# Nanobody substitutions against a Bacillales DUF2750 domain-containing protein

The surface this nanobody covered on its target, a DUF2750 domain-containing protein from Bacillales, was mostly helical. It ran from a basic patch, across a largely hydrophobic stretch, to a pair of acidic residues, and also took in the end of the chain. The structures and outcomes described here all came from computation, and none was checked in an experiment.

Target sequence (possibly one domain of the protein): MKLIKQFILKRPAEKRLTYFYAMVVTDEQVWLLRDKNNGDLLLLEDEGEYHFLLPVWPSRSFAEIEAAKIDHNSYEAFNVPLTTFLDDILVDIENDRGIAVIFPNGKDSNIQSRDEIKEMIRNL

Starting nanobody: QLQLVESGGGLVQAGGSMRLSCAASRNIDNTLNGWHRQAPGKQRELVAKIFGDKTRYADSVKGRFTISRDNTKNTVYLQMNSLKVEDTAVYYCAAVDLIDLELYWGQGTQVTVSS

Predicted starting complex, target first:
Amino acid sequence: MKLIKQFILKRPAEKRLTYFYAMVVTDEQVWLLRDKNNGDLLLLEDEGEYHFLLPVWPSRSFAEIEAAKIDHNSYEAFNVPLTTFLDDILVDIENDRGIAVIFPNGKDSNIQSRDEIKEMIRNL
Amino acid sequence: QLQLVESGGGLVQAGGSMRLSCAASRNIDNTLNGWHRQAPGKQRELVAKIFGDKTRYADSVKGRFTISRDNTKNTVYLQMNSLKVEDTAVYYCAAVDLIDLELYWGQGTQVTVSS
């Protein structure tokens, strides 16, 4: 599993996006990071058009790898049902001019709207 | 490249059964496999998917359709029972290969359910 995780992490963002969708439609869970003390979602600054970015991962272990890069003691991974992610969390995020960023690895990433995610899941 | 070839479609009376096969050109051990269908004038929809031990079904086919796979034959199956006229569609086999992270589609096979 360690070698497979490093292989996936090094793939280009579009390949990690495909992996994310394959896992999410199978597991029906999405992994996020939250502040251990107050439970607030980790949000990232966007240098572009969005107010902020919500990073998401296909598994706990991938989310924990990114948490360790930021501050291992401040953030914890947690999961939500895919339906909660799409119908509650992303609705609120996009209402506040945010957007999801899928499976960031510190080098590159893909942003995906709620509608793009729903369309992709329907096609898988 | 992974090639997928569907077979087994045709004409069947409502209430009948039919089994579709999807032959893959190489090993499917690390693939997410599925069946989709597209009726005339409608969007393509998921019918069933399988990865490892996990299966998922569209609500409209639960209890009537069963997806399975035989990795020694590189083949995915869709067993369709209690067929309805509403099941009439072109059925497509799909695969996501987790090694190259590409989505592959078959050519489709027509299933026609007559009343």

Numbering is sequential along each chain and follows no antibody scheme. At the start, the binder's CDR3 lay along target R11 to M23, its CDR1 touched target A22, and its CDR2 reached target D27 and E28. Each mutant was made from, and compared with, the best design so far, called the template.

## R56K and L101Y

The mutant combining R56K in CDR2 with L101Y in CDR3 underperformed the starting design by a wide margin in silico. Binder R56 had formed a salt bridge with target E28, while L101 had rested against target K15, T18 and Y19. The mutant could not be placed reliably on the target. Tyrosine may have been too bulky, but this pairing could not separate the substitutions.

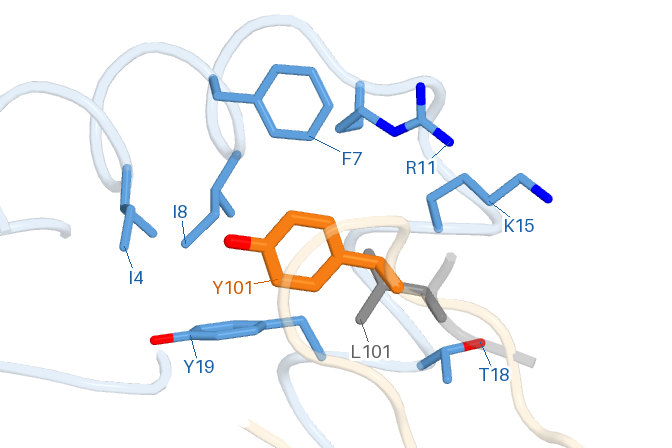
L101Y, with the old side chain in gray, the new one in orange, and target residues including K15, T18 and Y19 in blue. Dashes in these pictures mark polar contacts in a single prediction; the text goes by what most predictions agree on, which may be fewer bonds.

## L98Y and D100A

With L98Y and D100A, both in CDR3, the nanobody was far less likely to bind, by the model. Binder L98 had covered target Y19 and M23, and D100 had made a backbone hydrogen bond to target K15. No trustworthy binding arrangement emerged to show which change was responsible.

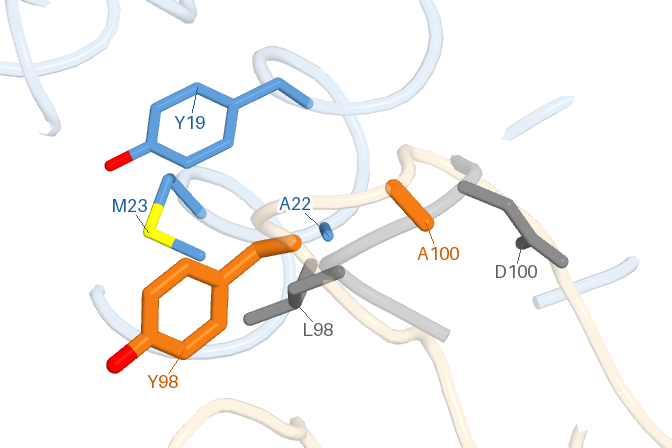
L98Y and D100A, with target Y19, A22 and M23.

## L101P

The CDR3 substitution L101P was predicted to bind more tightly, and this mutant became the template. Proline kept leucine's contacts with target K15, T18 and Y19, reached I8, and added a backbone hydrogen bond to K15. Binder D100 gained salt bridges to target R11 and K15, and binder V96 met target A22, although binder F51 lost target M23. Proline restricts the backbone, so it may have held the loop in a shape suited to this surface.

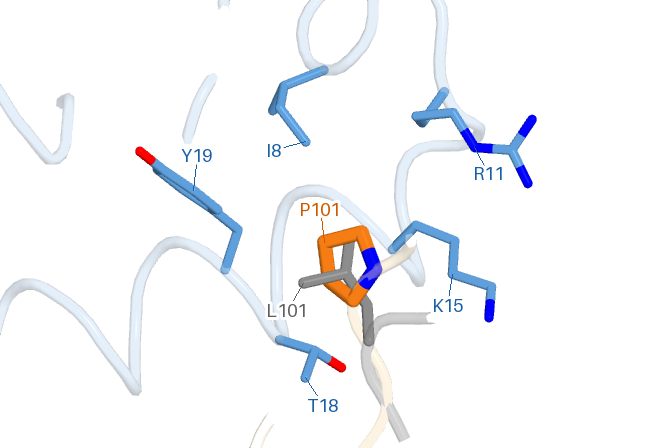
L101P among target I8, R11, K15, T18 and Y19.

## L98I and D100S

Pairing L98I with D100S made predicted binding much weaker. In the template, these positions had contacted target Y19 and M23 and bridged to target R11 and K15, respectively. The mutant had no dependable modelled position. Serine's lack of charge and isoleucine's branching near the backbone were both plausible causes.

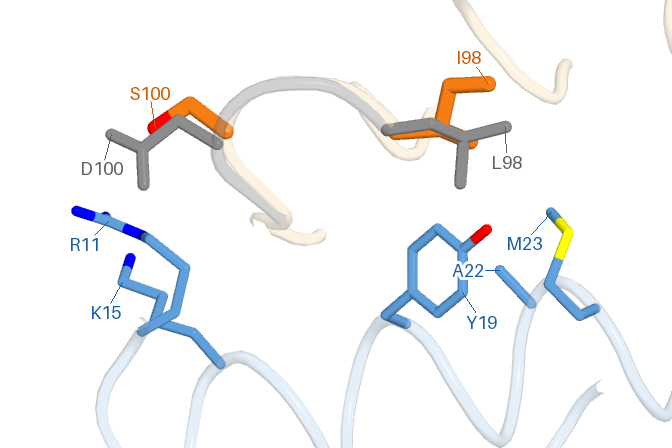
L98I and D100S, with target R11, K15, Y19, A22 and M23.

## E102W

E102W, in CDR3, underperformed the template in silico. The glutamate had formed a salt bridge with target K15, whereas tryptophan only grazed target E14, K15 and T18. Binder P101 also lost contact with target I8. The large ring apparently buried too little surface to repay the lost charge pair.

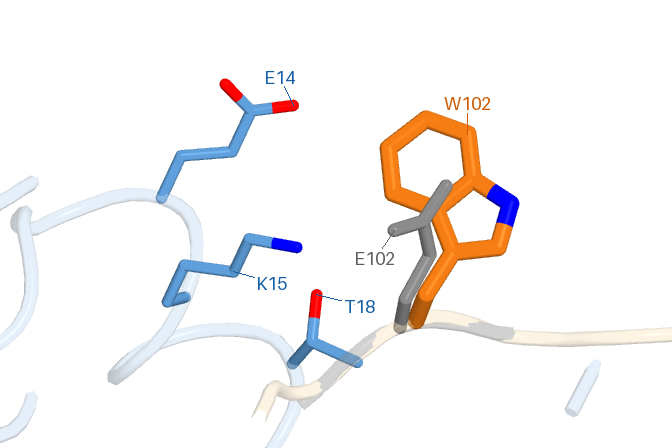
E102W beside target E14, K15 and T18.

## D100V

By the model, D100V alone left the nanobody much less likely to bind. Valine gave up the salt bridges to target R11 and K15 for a hydrophobic contact with target F7, and binder P101 again slipped away from target I8. This suggested that charge pairing was worth more here than nonpolar contact.

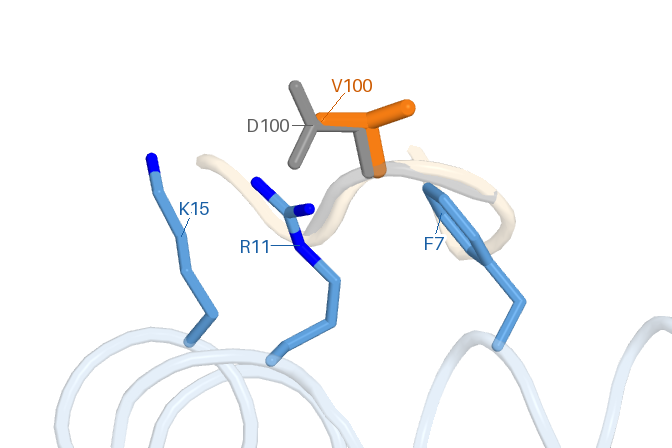
D100V near target F7, R11 and K15.

## L32F and D100Y

A mutant carrying L32F in CDR1 and D100Y in CDR3 was predicted to bind far more weakly. Binder L32 had sat against target A22, and D100 had paired with target R11 and K15. The new complex was too uncertain to interpret. Losing the aspartate may have been enough, so the effect of L32F remained unknown.

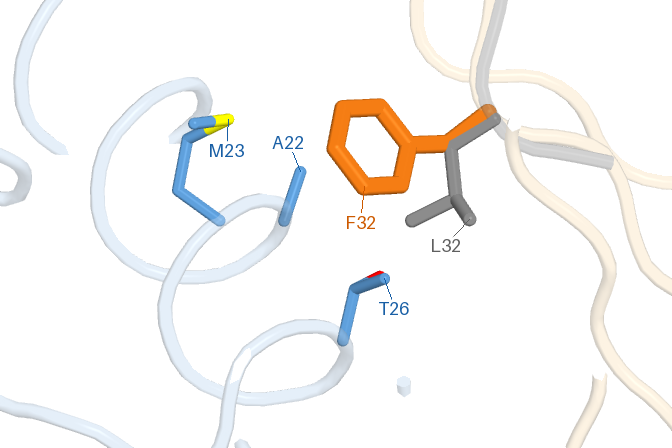
L32F, with target A22, M23 and T26.

## N30D and L98M

Together, N30D in CDR1 and L98M in CDR3 outperformed the template in silico, and both were carried forward. Binder position 30 had no consistent target contact before or after. Methionine at 98 retained target Y19 and M23 and added A22, perhaps because its flexible, unbranched chain followed the helix more closely. That was the visible difference, though a contribution from N30D could not be excluded.

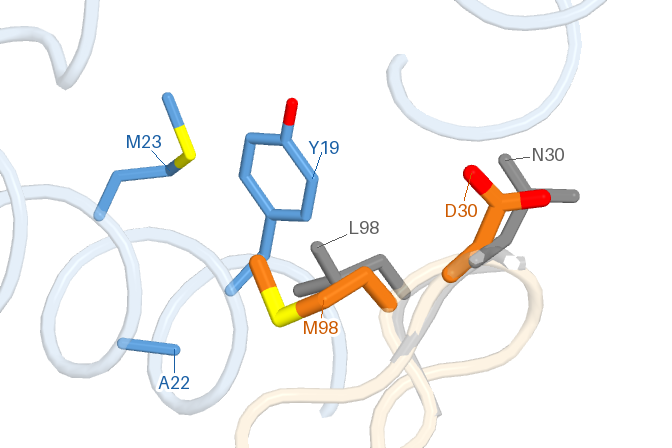
L98M and N30D, with target Y19, A22 and M23.

## V96I and L103V

The CDR3 pair V96I and L103V left predicted binding about unchanged, so the template stayed. Isoleucine at 96 touched target A22 just as valine had. Shortening binder residue 103 lost target L124 and left only a glancing contact with target T18. The effects were either small or offset each other.

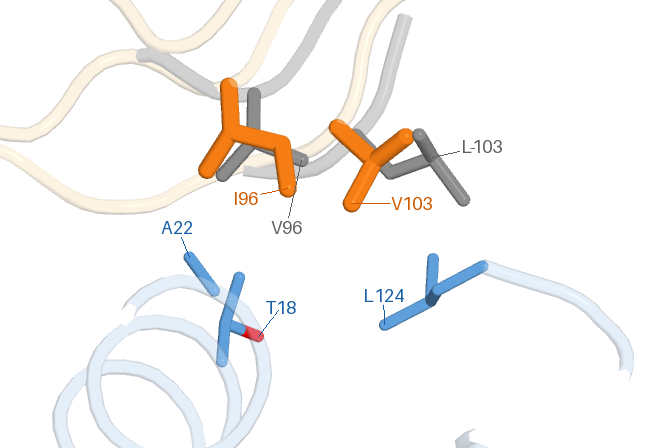
V96I and L103V, with target T18, A22 and L124.

## L103M

The L103M mutant was less likely to bind, according to the model. Methionine still lay against target L124. Elsewhere, binder H36 gained a hydrogen bond to the target L124 backbone, binder I99 met target F7, and binder F51 traded target T26 for M23. These contacts did not readily explain the decline.

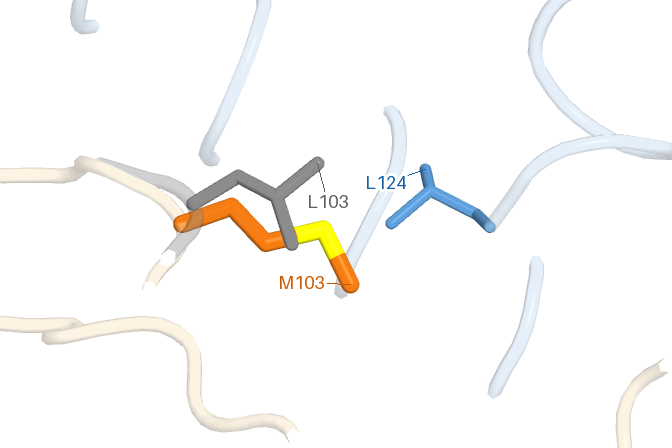
L103M next to target L124.

## F51Y and K54R

With F51Y and K54R in CDR2, the mutant performed on a par with the template in silico and was not kept. Tyrosine preserved the contact with target T26, and arginine preserved the salt bridge to target D27. Each replacement seemed to do the same job as the original.

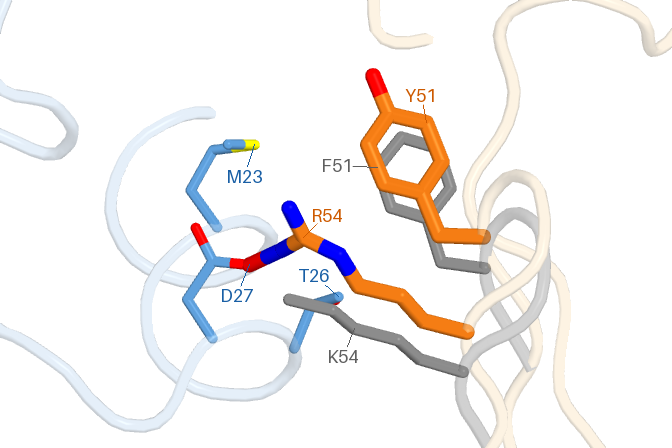
K54R and F51Y, with target M23, T26 and D27.

## D100A and L103V

Weaker binding was predicted when D100A was combined with L103V. Alanine lost the salt bridges to target R11 and K15 and merely brushed R11, while valine this time stayed against target L124. Since L103V had earlier appeared in a neutral mutant, the missing carboxylate was the likelier cause.

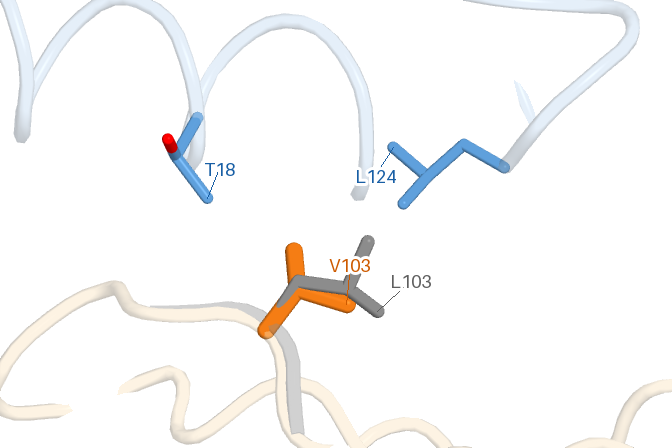
L103V, with target T18 and L124.

## D100T

On its own, D100T underperformed in silico. Threonine made a backbone hydrogen bond to target R11 in place of the salt bridges to R11 and K15. The setback was smaller than that of the similarly shaped valine on an earlier template, but polarity apparently could not replace negative charge.

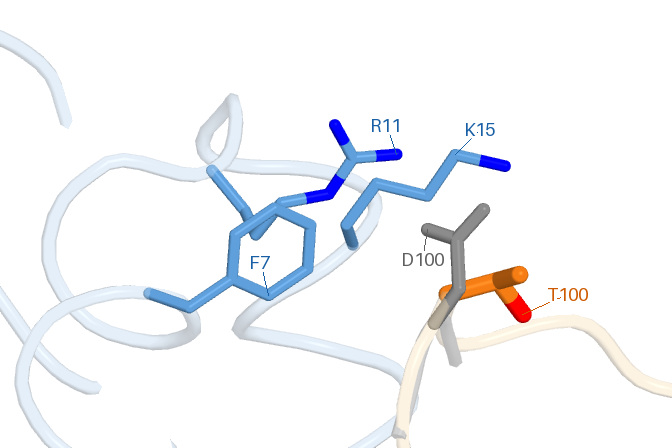
D100T near target F7, R11 and K15.

## T31S and R56K

Introducing T31S in CDR1 and R56K in CDR2 made the nanobody more likely to bind, by the model, and gave the new template. Neither threonine nor serine at 31 engaged the target consistently. Lysine at 56 kept the salt bridge to target E28, and binder K49 gained a hydrogen bond to the backbone of target V25. Neither substitution could be credited alone, but the result pointed to L101Y as the probable problem in the first mutant.

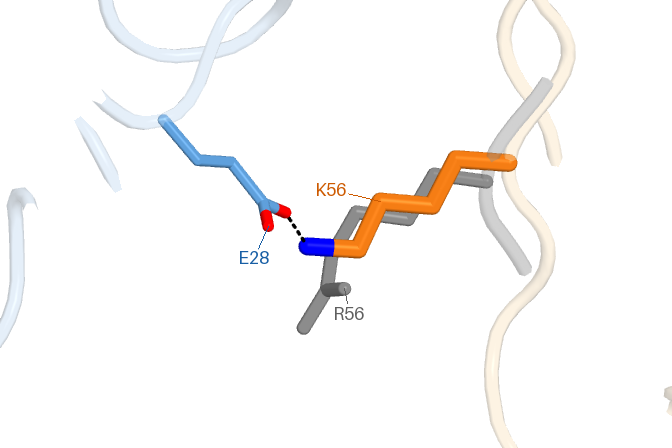
R56K beside target E28.

## K54E and I99F

The mutant with K54E in CDR2 and I99F in CDR3 underperformed heavily in silico. Glutamate replaced the salt bridge to target D27 with two negative charges close together. Binder I99 had only skimmed target F7 and I8, and phenylalanine instead leaned on target I4. Repulsion was the simplest explanation, although I99F was not tested separately.

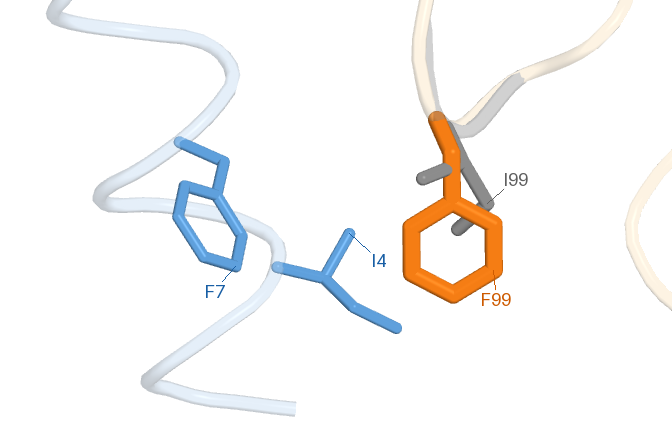
I99F, with target I4 and F7.

## D100Y and E102W

Predicted binding fell sharply with D100Y and E102W. In this template, both acidic side chains had formed salt bridges with target K15, and the mutant yielded no convincing complex. Removing both of that lysine's charge partners probably cost CDR3 its anchor.

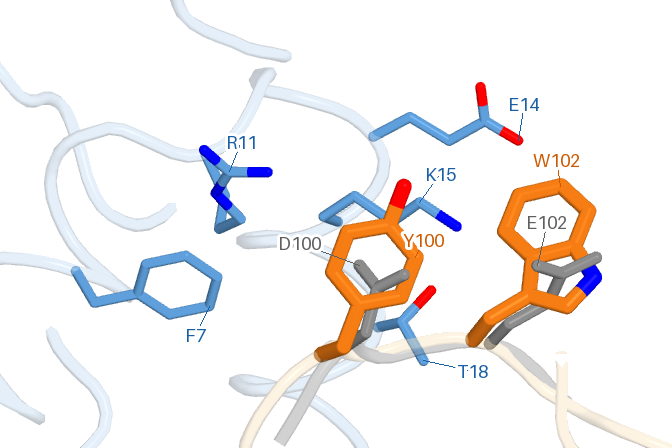
D100Y and E102W, with target F7, R11, E14, K15 and T18.

## L103Q

The L103Q mutant was about as likely to bind as the template, by the model, and was not adopted. Glutamine exchanged the hydrophobic contact with target L124 for a hydrogen bond to the target N123 backbone. Hydrogen bonds from binder Q43 to target R122 and from binder K49 to target V25 disappeared, so gains and losses may have cancelled.

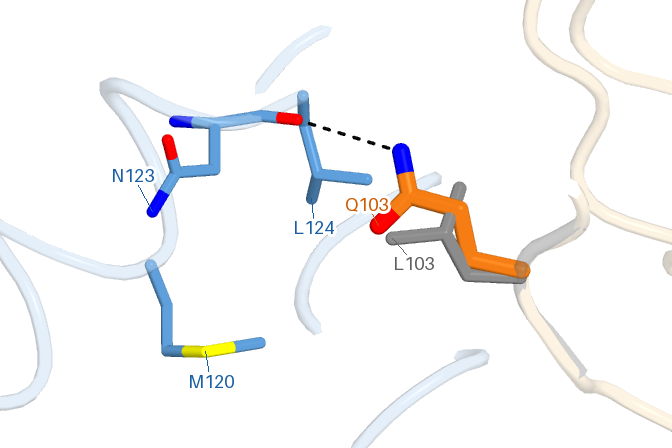
L103Q near target M120, N123 and L124.

## The final design: N30D, T31S, R56K, L98M and L101P

The best design was the template established by T31S and R56K. It far outperformed the starting nanobody in silico, and its interface was predicted with moderate confidence.

Final nanobody: QLQLVESGGGLVQAGGSMRLSCAASRNIDDSLNGWHRQAPGKQRELVAKIFGDKTKYADSVKGRFTISRDNTKNTVYLQMNSLKVEDTAVYYCAAVDMIDPELYWGQGTQVTVSS

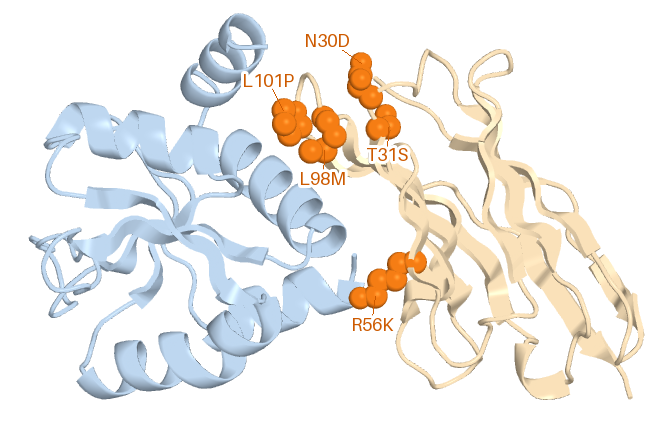
The whole final complex, with the target in pale blue, the binder in pale orange, and side chains that differ from the start as orange spheres.

## What this target wanted from a binder

At the basic patch, the predictions favored a proline flanked by acids. Binder D100 and E102 both paired with target K15, while P101 fitted against target I8, K15, T18 and Y19. L101P was the only improvement traced to a single substitution.

Across the middle of the site, the favored designs used hydrophobic side chains. Binder M98, which arrived together with D30, covered target Y19, A22 and M23, supported by binder L32 and V96 on target A22 and an aromatic residue at 51 on target T26.

Opposite target D27 and E28, the predictions favored positive charges at binder 54 and 56, with lysine and arginine both forming salt bridges. At the target's C-terminal end, binder framework residues Q43 and R44 hydrogen-bonded to target R122, while binder H36 and L103 met target L124. Glutamine did about as well as leucine at 103.

The model argued most consistently against replacing binder D100, since every mutant lacking it underperformed. It also disfavored tryptophan at 102 and methionine at 103. On the less direct evidence of paired substitutions, an acid at 54 and tyrosine at 101 were best avoided too.